Designing a minibinder against a bacterial glutaredoxin domain

The target is a bacterial protein containing a glutaredoxin domain. Its binding site consists mostly of loops, bordered by a short stretch of helix and a strand.

Target sequence: MTLDWIYHRNGCVTCARAQDFLTRKKVKAATVVDAKKTRIGPDEAVAMARKFDEIYASKGTKLVHLNLKKENVDDDELKKLIIGPSGNLRAPTLQVGKVLLVGFNEESYSKILK

Starting binder, 74 residues: NEREELLELLEDAAKEFSREEQRILRRFKRAVRRGASARAVKRYFIRRAKKAGDPDFLEAARRLVKRYIRILNQ

Computed backbone of the complex, before any changes:
């Protein structure tokens, strides 16, 4: 299986967990963006997220699932889920068809990446 | 309360950085719990973040320290 796009930060603990999952499941990425070289700020990150039907975002110990086709989620609520502590898109972030996976969560990765 | 929110933000932030940077954030979290002074937190953690050499981590540290200072000034 090949996912469309990954935003990866080398040295990030959570990115390492996500990469371990991808390796175990033999999942490759068509495009890999280095978060240390390419910073995706809040407005660009929201515009990206709006292109997707569903978002799975890890937050603390919780998994948030949004269906953007059925829910009216404003930009500030999206930013709370997808923007990290430096003010840029969180890493890791995966684009898989019409689904956006933000942060790492074993359940959402298993569901979406089989 | 705002202090508890900051503690959650510190825990979440640690997940996006290296193990060394996590150790810096954990020390910051402990300082917040102890009620450390604004001066102590700003000088120590900004210096440590600069020394780590990652500009994204420095920006994250700066944002988190600024939030703590606001809490102390209430």
């Amino acid at each position: 299986m090949t996912l469309d796009w990954i935003y990866h930060r080398n040295g990030c603990v959570t990115c390492a967990r996500a990469q371990d999952f991808l390796t175990r499941k033999k999942v490759k990425a068509a495009t890999v963006v280095d978060a240390k070289k390419t910073r995706i700020g809040p407005d660009e990150a929201v515009a990206m997220a709006r292109k997707f039907d569903e978002i799975y975002a890890s937050k603390g110990t919780k998994l948030v699932h949004l269906n953007l086709k059925k829910e009216n989620v404003d930009d500030d609520e999206l930013k709370k889920l997808i923007i990290g502590p430096s003010g840029n898109l969180r890493a890791p972030t995966l684009q898989v068809g019409k689904v956006l996976l933000v942060g790492f969560n074993e359940e959402s990765y298993s569901k979406i990446l089989k | 309360n705002e202090r508890e929110e900051l503690l959650e933000l510190l825990e979440d932030a640690a997940k996006e950085f290296s193990r060394e940077e996590q150790r810096i954030l954990r020390r910051f979290k402990r300082a917040v719990r102890r009620g450390a002074s604004a001066r102590a937190v700003k000088r120590y953690f900004i210096r440590r973040a600069k020394k780590a050499g990652d500009p994204d981590f420095l920006e994250a540290a700066r944002r988190l320290v600024k939030r703590y200072i606001r809490i102390l000034n209430q």

On the target, the site includes R9, G11 to T14, A35, K36, R39, K59, G60 and the loop from G84 to A91. The binder faces it with the end of helix 1, the following loop, and the region around the start of helix 4. Each step makes substitutions in the incumbent, the best binder so far. All structures and binding effects here are computed rather than measured, and they may be mistaken.

1. What does S18L/Q22M do, in the binder's first loop and helix 2? Prediction: computed binding goes down. S18 makes a backbone hydrogen bond with target G11, whereas leucine only rests against it. Methionine gives up Q22's contact with target V13, and binder E16 stops leaning on target R90. The extra hydrophobic surface apparently does not repay these losses.

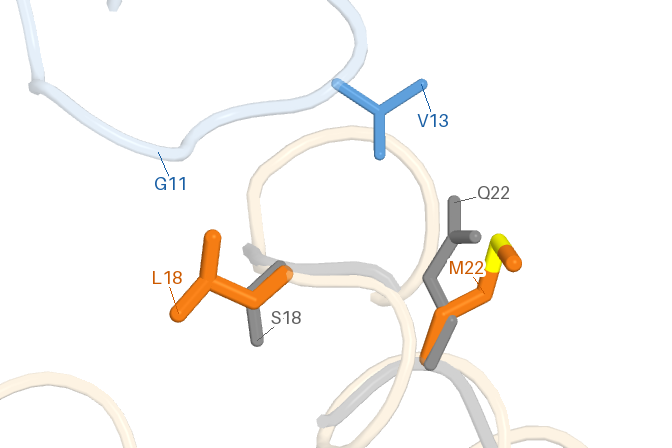
S18L/Q22M beside target G11 and V13, with old side chains in gray, new ones in orange and target residues in blue. Here and below, any dashes link polar atoms that lie close in one sampled model; some don't hold up in repeat predictions, and the text doesn't count them.

2. How does K15E/P55R fare, in helices 1 and 4? Prediction: a gain, and this becomes the incumbent. E15 keeps the hydrogen bonds to target T14 and G60 and adds a salt bridge to target R90, while binder E16 loses its own. R55 lies against target R39 despite their like charges. Binder D12 and D54 gain salt bridges to target K59 and K36. An acid plausibly suits this basic site, though the two substitutions cannot be credited separately.

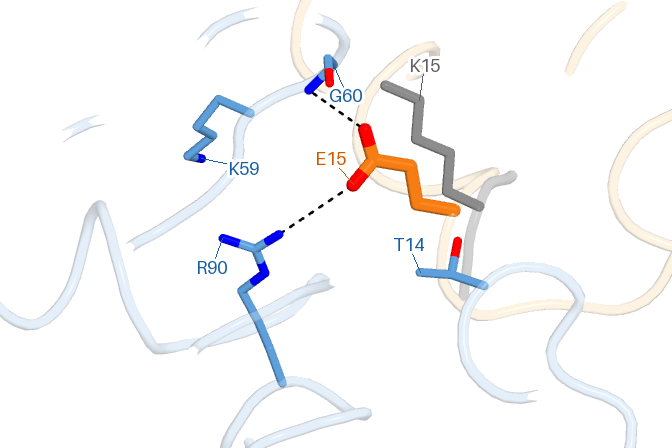
K15E with target T14, K59, G60 and R90.

3. What happens with E15Q/F17M/Q22R/A60K, spread across the binding face? Prediction: a large loss. No reliable bound arrangement emerges, so the new contacts are unknown. Chemically, glutamine cannot form E15's salt bridge to target R90, methionine lacks the ring that F17 sets against target R9 and P85, and lysine is far longer than the alanine beside P85. Any of these could contribute.

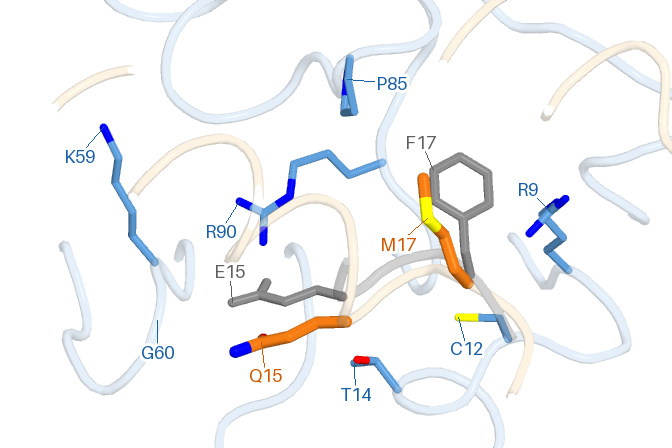
E15Q/F17M with target R9, C12, T14, K59, G60, P85 and R90.

4. And E15R/D56A, in helices 1 and 4? Prediction: the design scores far below the incumbent, and its placement is again uncertain. The substitutions remove the acids that paired with target R90, R9 and R39. The starting binder docked with lysine at 15, so a positive charge there is probably not the whole explanation.

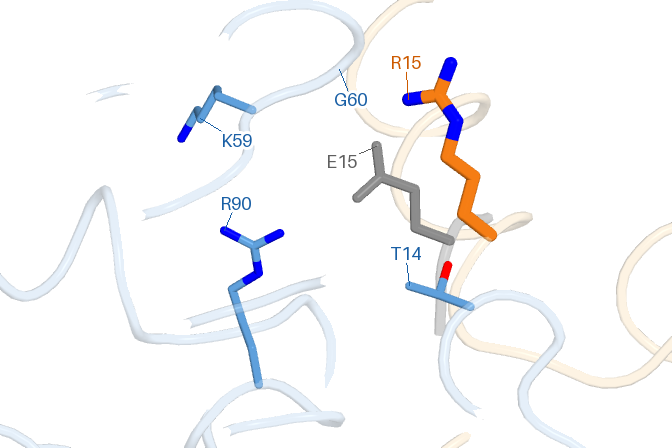
E15R with target T14, K59, G60 and R90.

5. Does R55F/F57L, early in helix 4, help or hurt? Prediction: it underperforms in silico. F55 still touches target R39, without the charge repulsion, but L57 loses F57's faint contact with target R9. Binder D54 also loses its salt bridge to target K36. Whatever comes from relieving the repulsion seems to be outweighed.

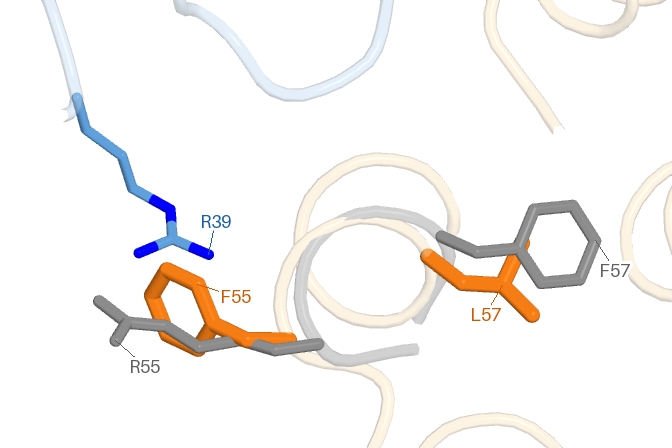
R55F/F57L with target R39.

6. What of the conservative pair E16D/F57Y, in helices 1 and 4? Prediction: a loss. E16 lies along target R90 and hydrogen-bonds to target R9 and the backbone of A91. The shorter aspartate only touches target P85. Y57 grazes R9 as phenylalanine did, and the bridge from binder D54 to target K36 disappears. Reach may matter at 16, since the charge is unchanged.

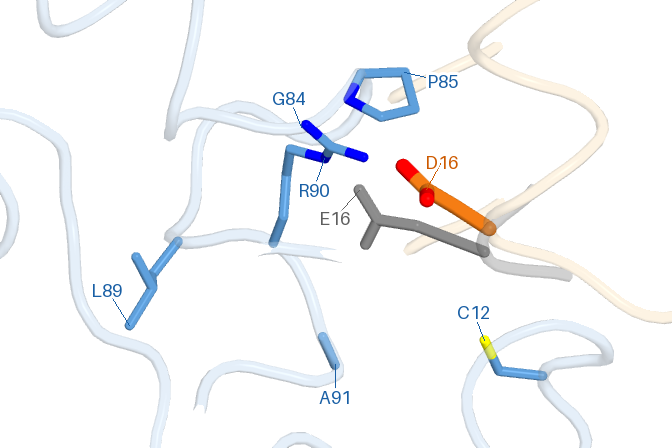
E16D with target C12, G84, P85, L89, R90 and A91.

7. How about F17V/R63N, in the first loop and helix 4? Prediction: computed binding falls sharply. Valine keeps the backbone bond to target V13 but loses the ring's contacts with target R9 and P85. N63 bonds to the P85 backbone, whereas arginine engaged target S86. Nearby, binder E15 lets go of target G60 and R90, and S18 of target G11. The ring may help seat this whole stretch.

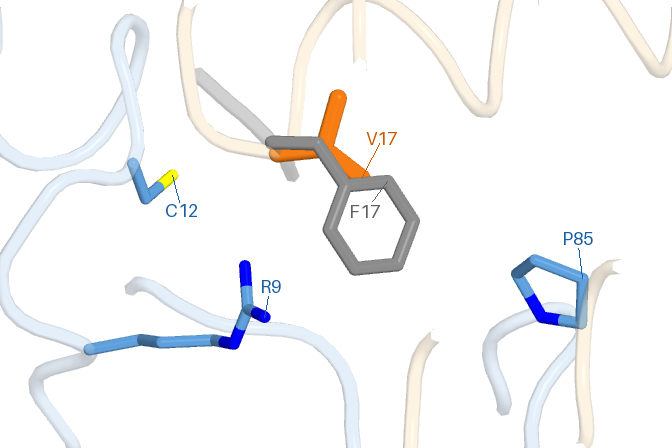
F17V with target R9, C12 and P85.

8. What follows from R19P/A40R/E59V/K66A, across helices 2, 3 and 4? Prediction: the design scores above the incumbent and replaces it. P19 sits against target V13, which arginine only brushed, and V59 takes over the glutamate's contact with target S86. Positions 40 and 66 remain off the interface. Proline often suits the start of a helix and may steady this one against the nonpolar V13, but its share is not isolated.

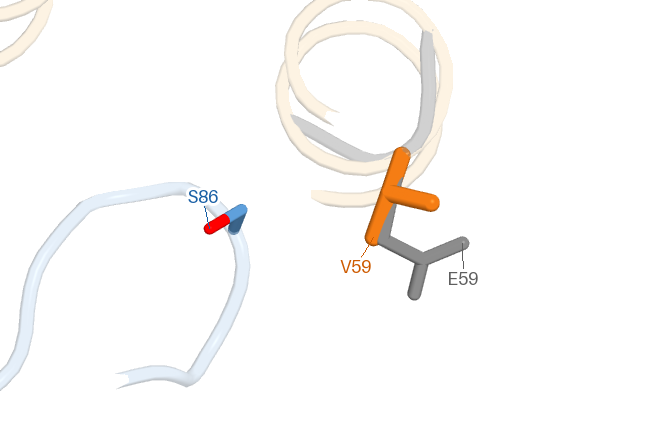
E59V with target S86.

9. Where does S18G/D56E lead, in the first loop and helix 4? Prediction: to a large loss. G18 retains the backbone bond to target G11. D56 bridged target R9 and R39, but the longer glutamate leaves R9, keeping R39 and reaching target S86 and N88. Binder P19 loses target V13, and D54 its bridge to target K36. A displaced acid and a more flexible loop could both be responsible.

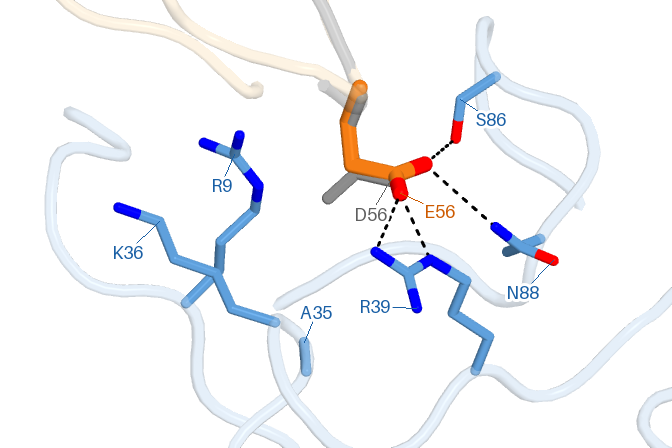
D56E with target R9, A35, K36, R39, S86 and N88.

10. What if D56E has different partners, in A13V/F17V/P19Y/D56E? Prediction: the combination is strongly harmful. This time E56 bridges both target arginines, though it no longer lies snugly against R9. Binder V13 touches target P85 as alanine did, but V17 loses that contact, and Y19 only skims target V13. Binder R55 and V59 lose their contacts too. Salt bridges alone seem unable to make up for a looser fit.

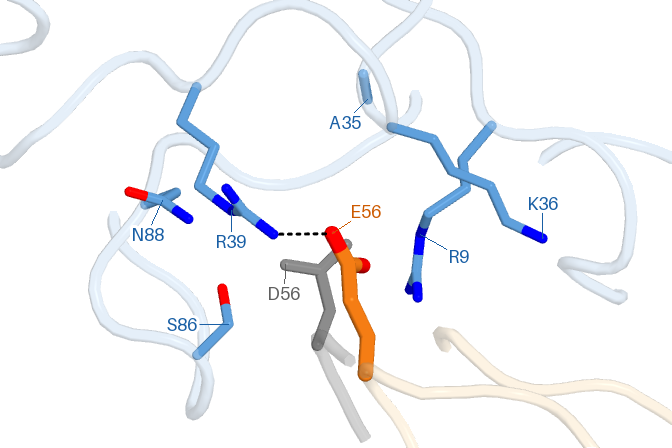
D56E with target R9, A35, K36, R39, S86 and N88.

11. What does E15Y/D54F do, in helix 1 and the loop before helix 4? Prediction: it underperforms badly in silico. Y15 keeps the backbone bonds to target T14 but loses target G60 and R90. F54 touches target K36 where aspartate formed a salt bridge, and binder S18 loses its bond to target G11. Rings appear to be poor replacements for these acids, even though binder E16 and E21 pick up salt bridges.

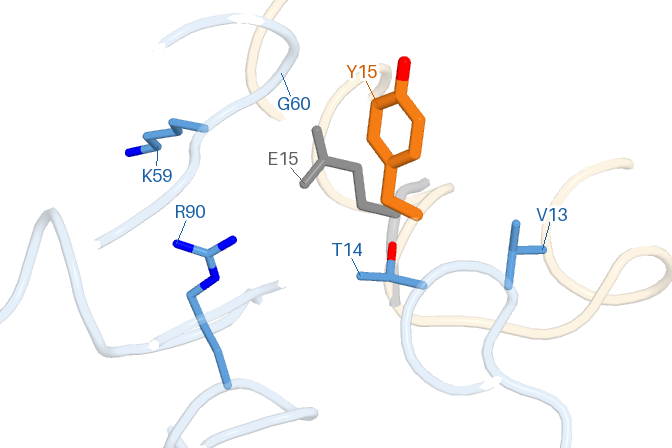
E15Y with target V13, T14, K59, G60 and R90.

12. And L6F/R26F, in helices 1 and 2? Prediction: computed binding goes up, giving a new incumbent. Neither position holds a lasting contact with the target, before or after. The only addition is binder A60 against target S86. The rings might alter how the binder's own helices fit together, but the contacts do not explain the gain.

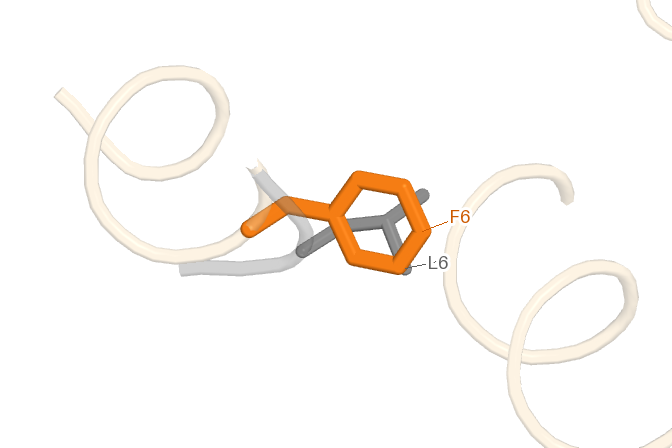
L6F, with no target residue close enough to be drawn.

13. How does V32A/L72M fare, in helices 2 and 4? Prediction: it is harmless, scoring about level with the incumbent, which stays. Both positions remain nonpolar and away from the target. Binder D12 gains a contact with target K59, to no evident benefit.

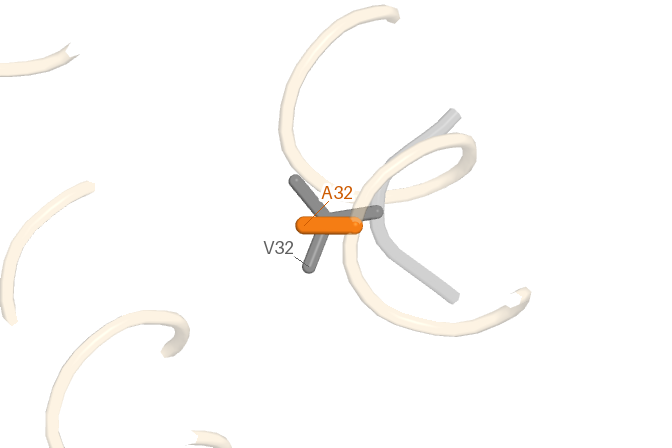
V32A, with no target residue close enough to be drawn.

14. What about E16Q/F17L/D54S/R63H, across the binding face? Prediction: a large loss. Q16 preserves the glutamate's contacts, but L17 loses the packing against target R9 and P85. S54 offers a hydrogen bond to R9 in place of salt bridges to R9 and target K36, and H63 moves from target S86 to the P85 backbone. Binder D56 also loses its bridge to R9. The changes at 17 and 54 are the likelier causes.

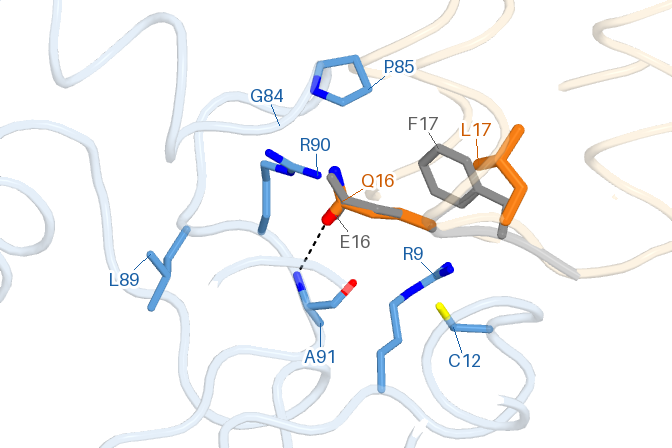
E16Q/F17L with target R9, C12, G84, P85, L89, R90 and A91.

15. What comes of E8D/D54I/R55Q/A60F, in helix 1 and around the start of helix 4? Prediction: the design scores far below the incumbent. Position 8 stays clear of the target. I54 cannot form the aspartate's salt bridges, and Q55 leaves target R39. F60 touches target P85 and S86 as alanine did, but binder F17 loses P85 and S18 loses target G11. The bulk at 60 may push the binder out of position.

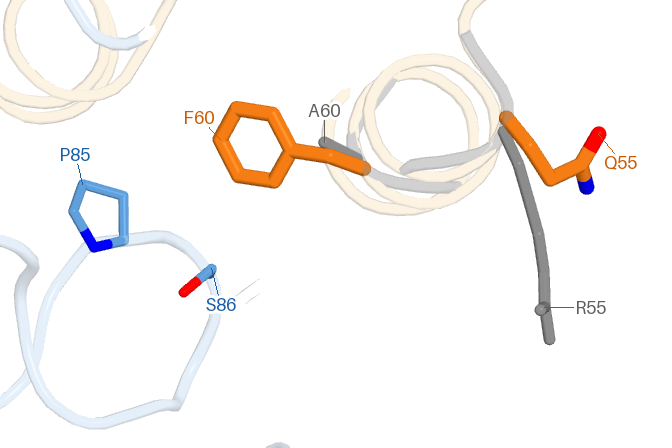
A60F/R55Q with target P85 and S86, the old binder laid onto the new pose.

16. Does K29R/R48L, in helices 2 and 3, make a difference? Prediction: computed binding is essentially unchanged, and the incumbent stays. Neither the old nor the new side chains engage the target, which probably explains why even removing the charge at 48 is tolerated.

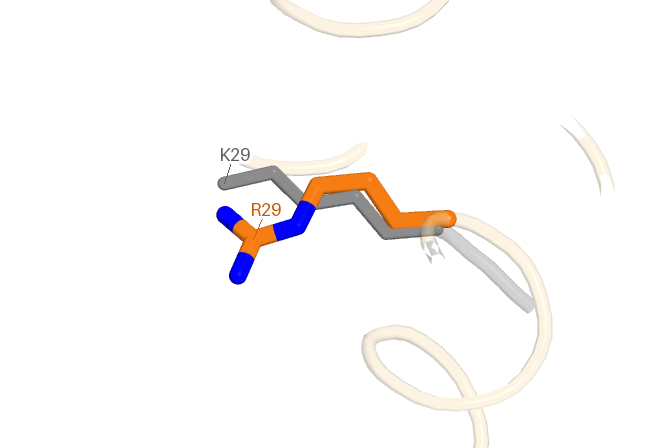
K29R, with no target residue close enough to be drawn.

17. What is the effect of A13S/E15D/E16S/F57W, in helices 1 and 4? Prediction: computed binding drops steeply. S13 still touches target P85, and W57 only grazes target R9. D15 retains a bond to target T14 but loses target G60 and R90. S16 keeps its backbone bond to R9 but trades target R90 and A91 for P85. As in step 6, shorter side chains seem unable to span the gap.

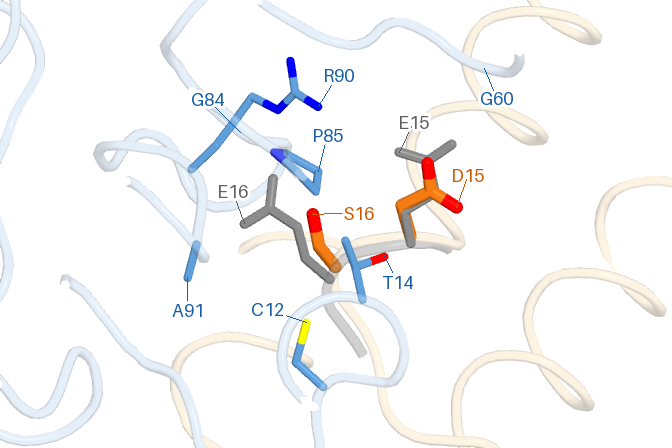
E16S/E15D with target C12, T14, G60, G84, P85, R90 and A91.

18. What happens with E16Y/P19M/D56G/V59N, in helices 1, 2 and 4? Prediction: a large loss, with no dependable model of the complex. All four original residues touched the target: E16 at R9, R90 and A91, P19 at V13, D56 at R9 and R39, and V59 at S86. Removing the acids is a plausible cause, but the individual effects cannot be separated.

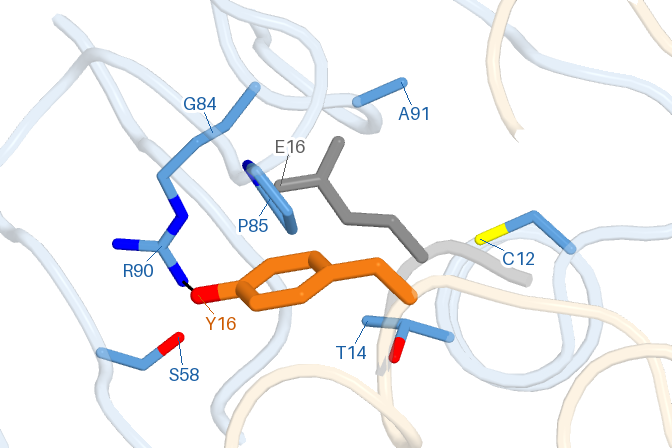
E16Y with target C12, T14, S58, G84, P85, R90 and A91.

The best design overall comes from step 12 and carries K15E/P55R, R19P/A40R/E59V/K66A and L6F/R26F. Its predicted binding is far better than the starting binder's, and its interface is modelled with confidence.

Final binder: NEREEFLELLEDAAEEFSPEEQRILFRFKRAVRRGASARRVKRYFIRRAKKAGDRDFLVAARRLVARYIRILNQ

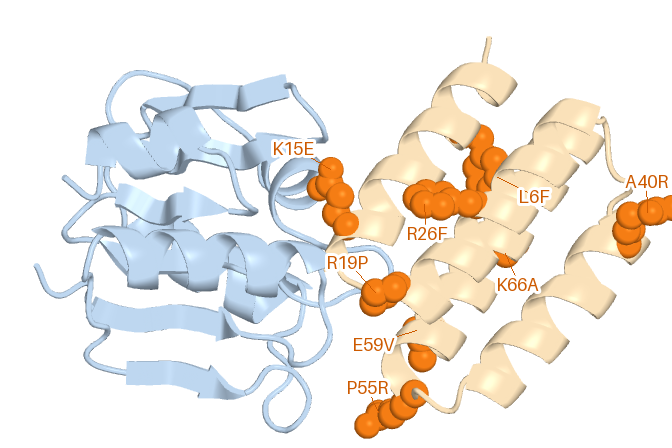
The whole final complex, with the target in pale blue, the binder in pale orange and the side chains that differ from the start as orange spheres.

What does this target want from a binder? Every step changes several residues, so the preferences at single positions are inferences. The predictions favor well-placed acids against its basic residues: glutamate at binder position 15 for target R90, and aspartates at 54 and 56 for target R9, K36 and R39. Position 16 needs the reach of glutamate to meet target R90 and A91, although glutamine can make the same contacts.

They also favor backbone hydrogen bonds from binder E15, F17 and S18 to target T14, V13 and G11, with phenylalanine at 17 against target R9 and P85. Compact side chains complete the fit: binder P19 on target V13, and binder A13, V59 and A60 along target P85 and S86. Binder R63 also meets S86, and R55 is tolerated beside target R39.

The predictions argue against neutralizing the acids at 15, 54 and 56, shortening 15 or 16, lengthening 56, replacing F17, S18 or F57, and adding bulk at 60. Positions away from the target offer more freedom, and changes there can still raise computed binding.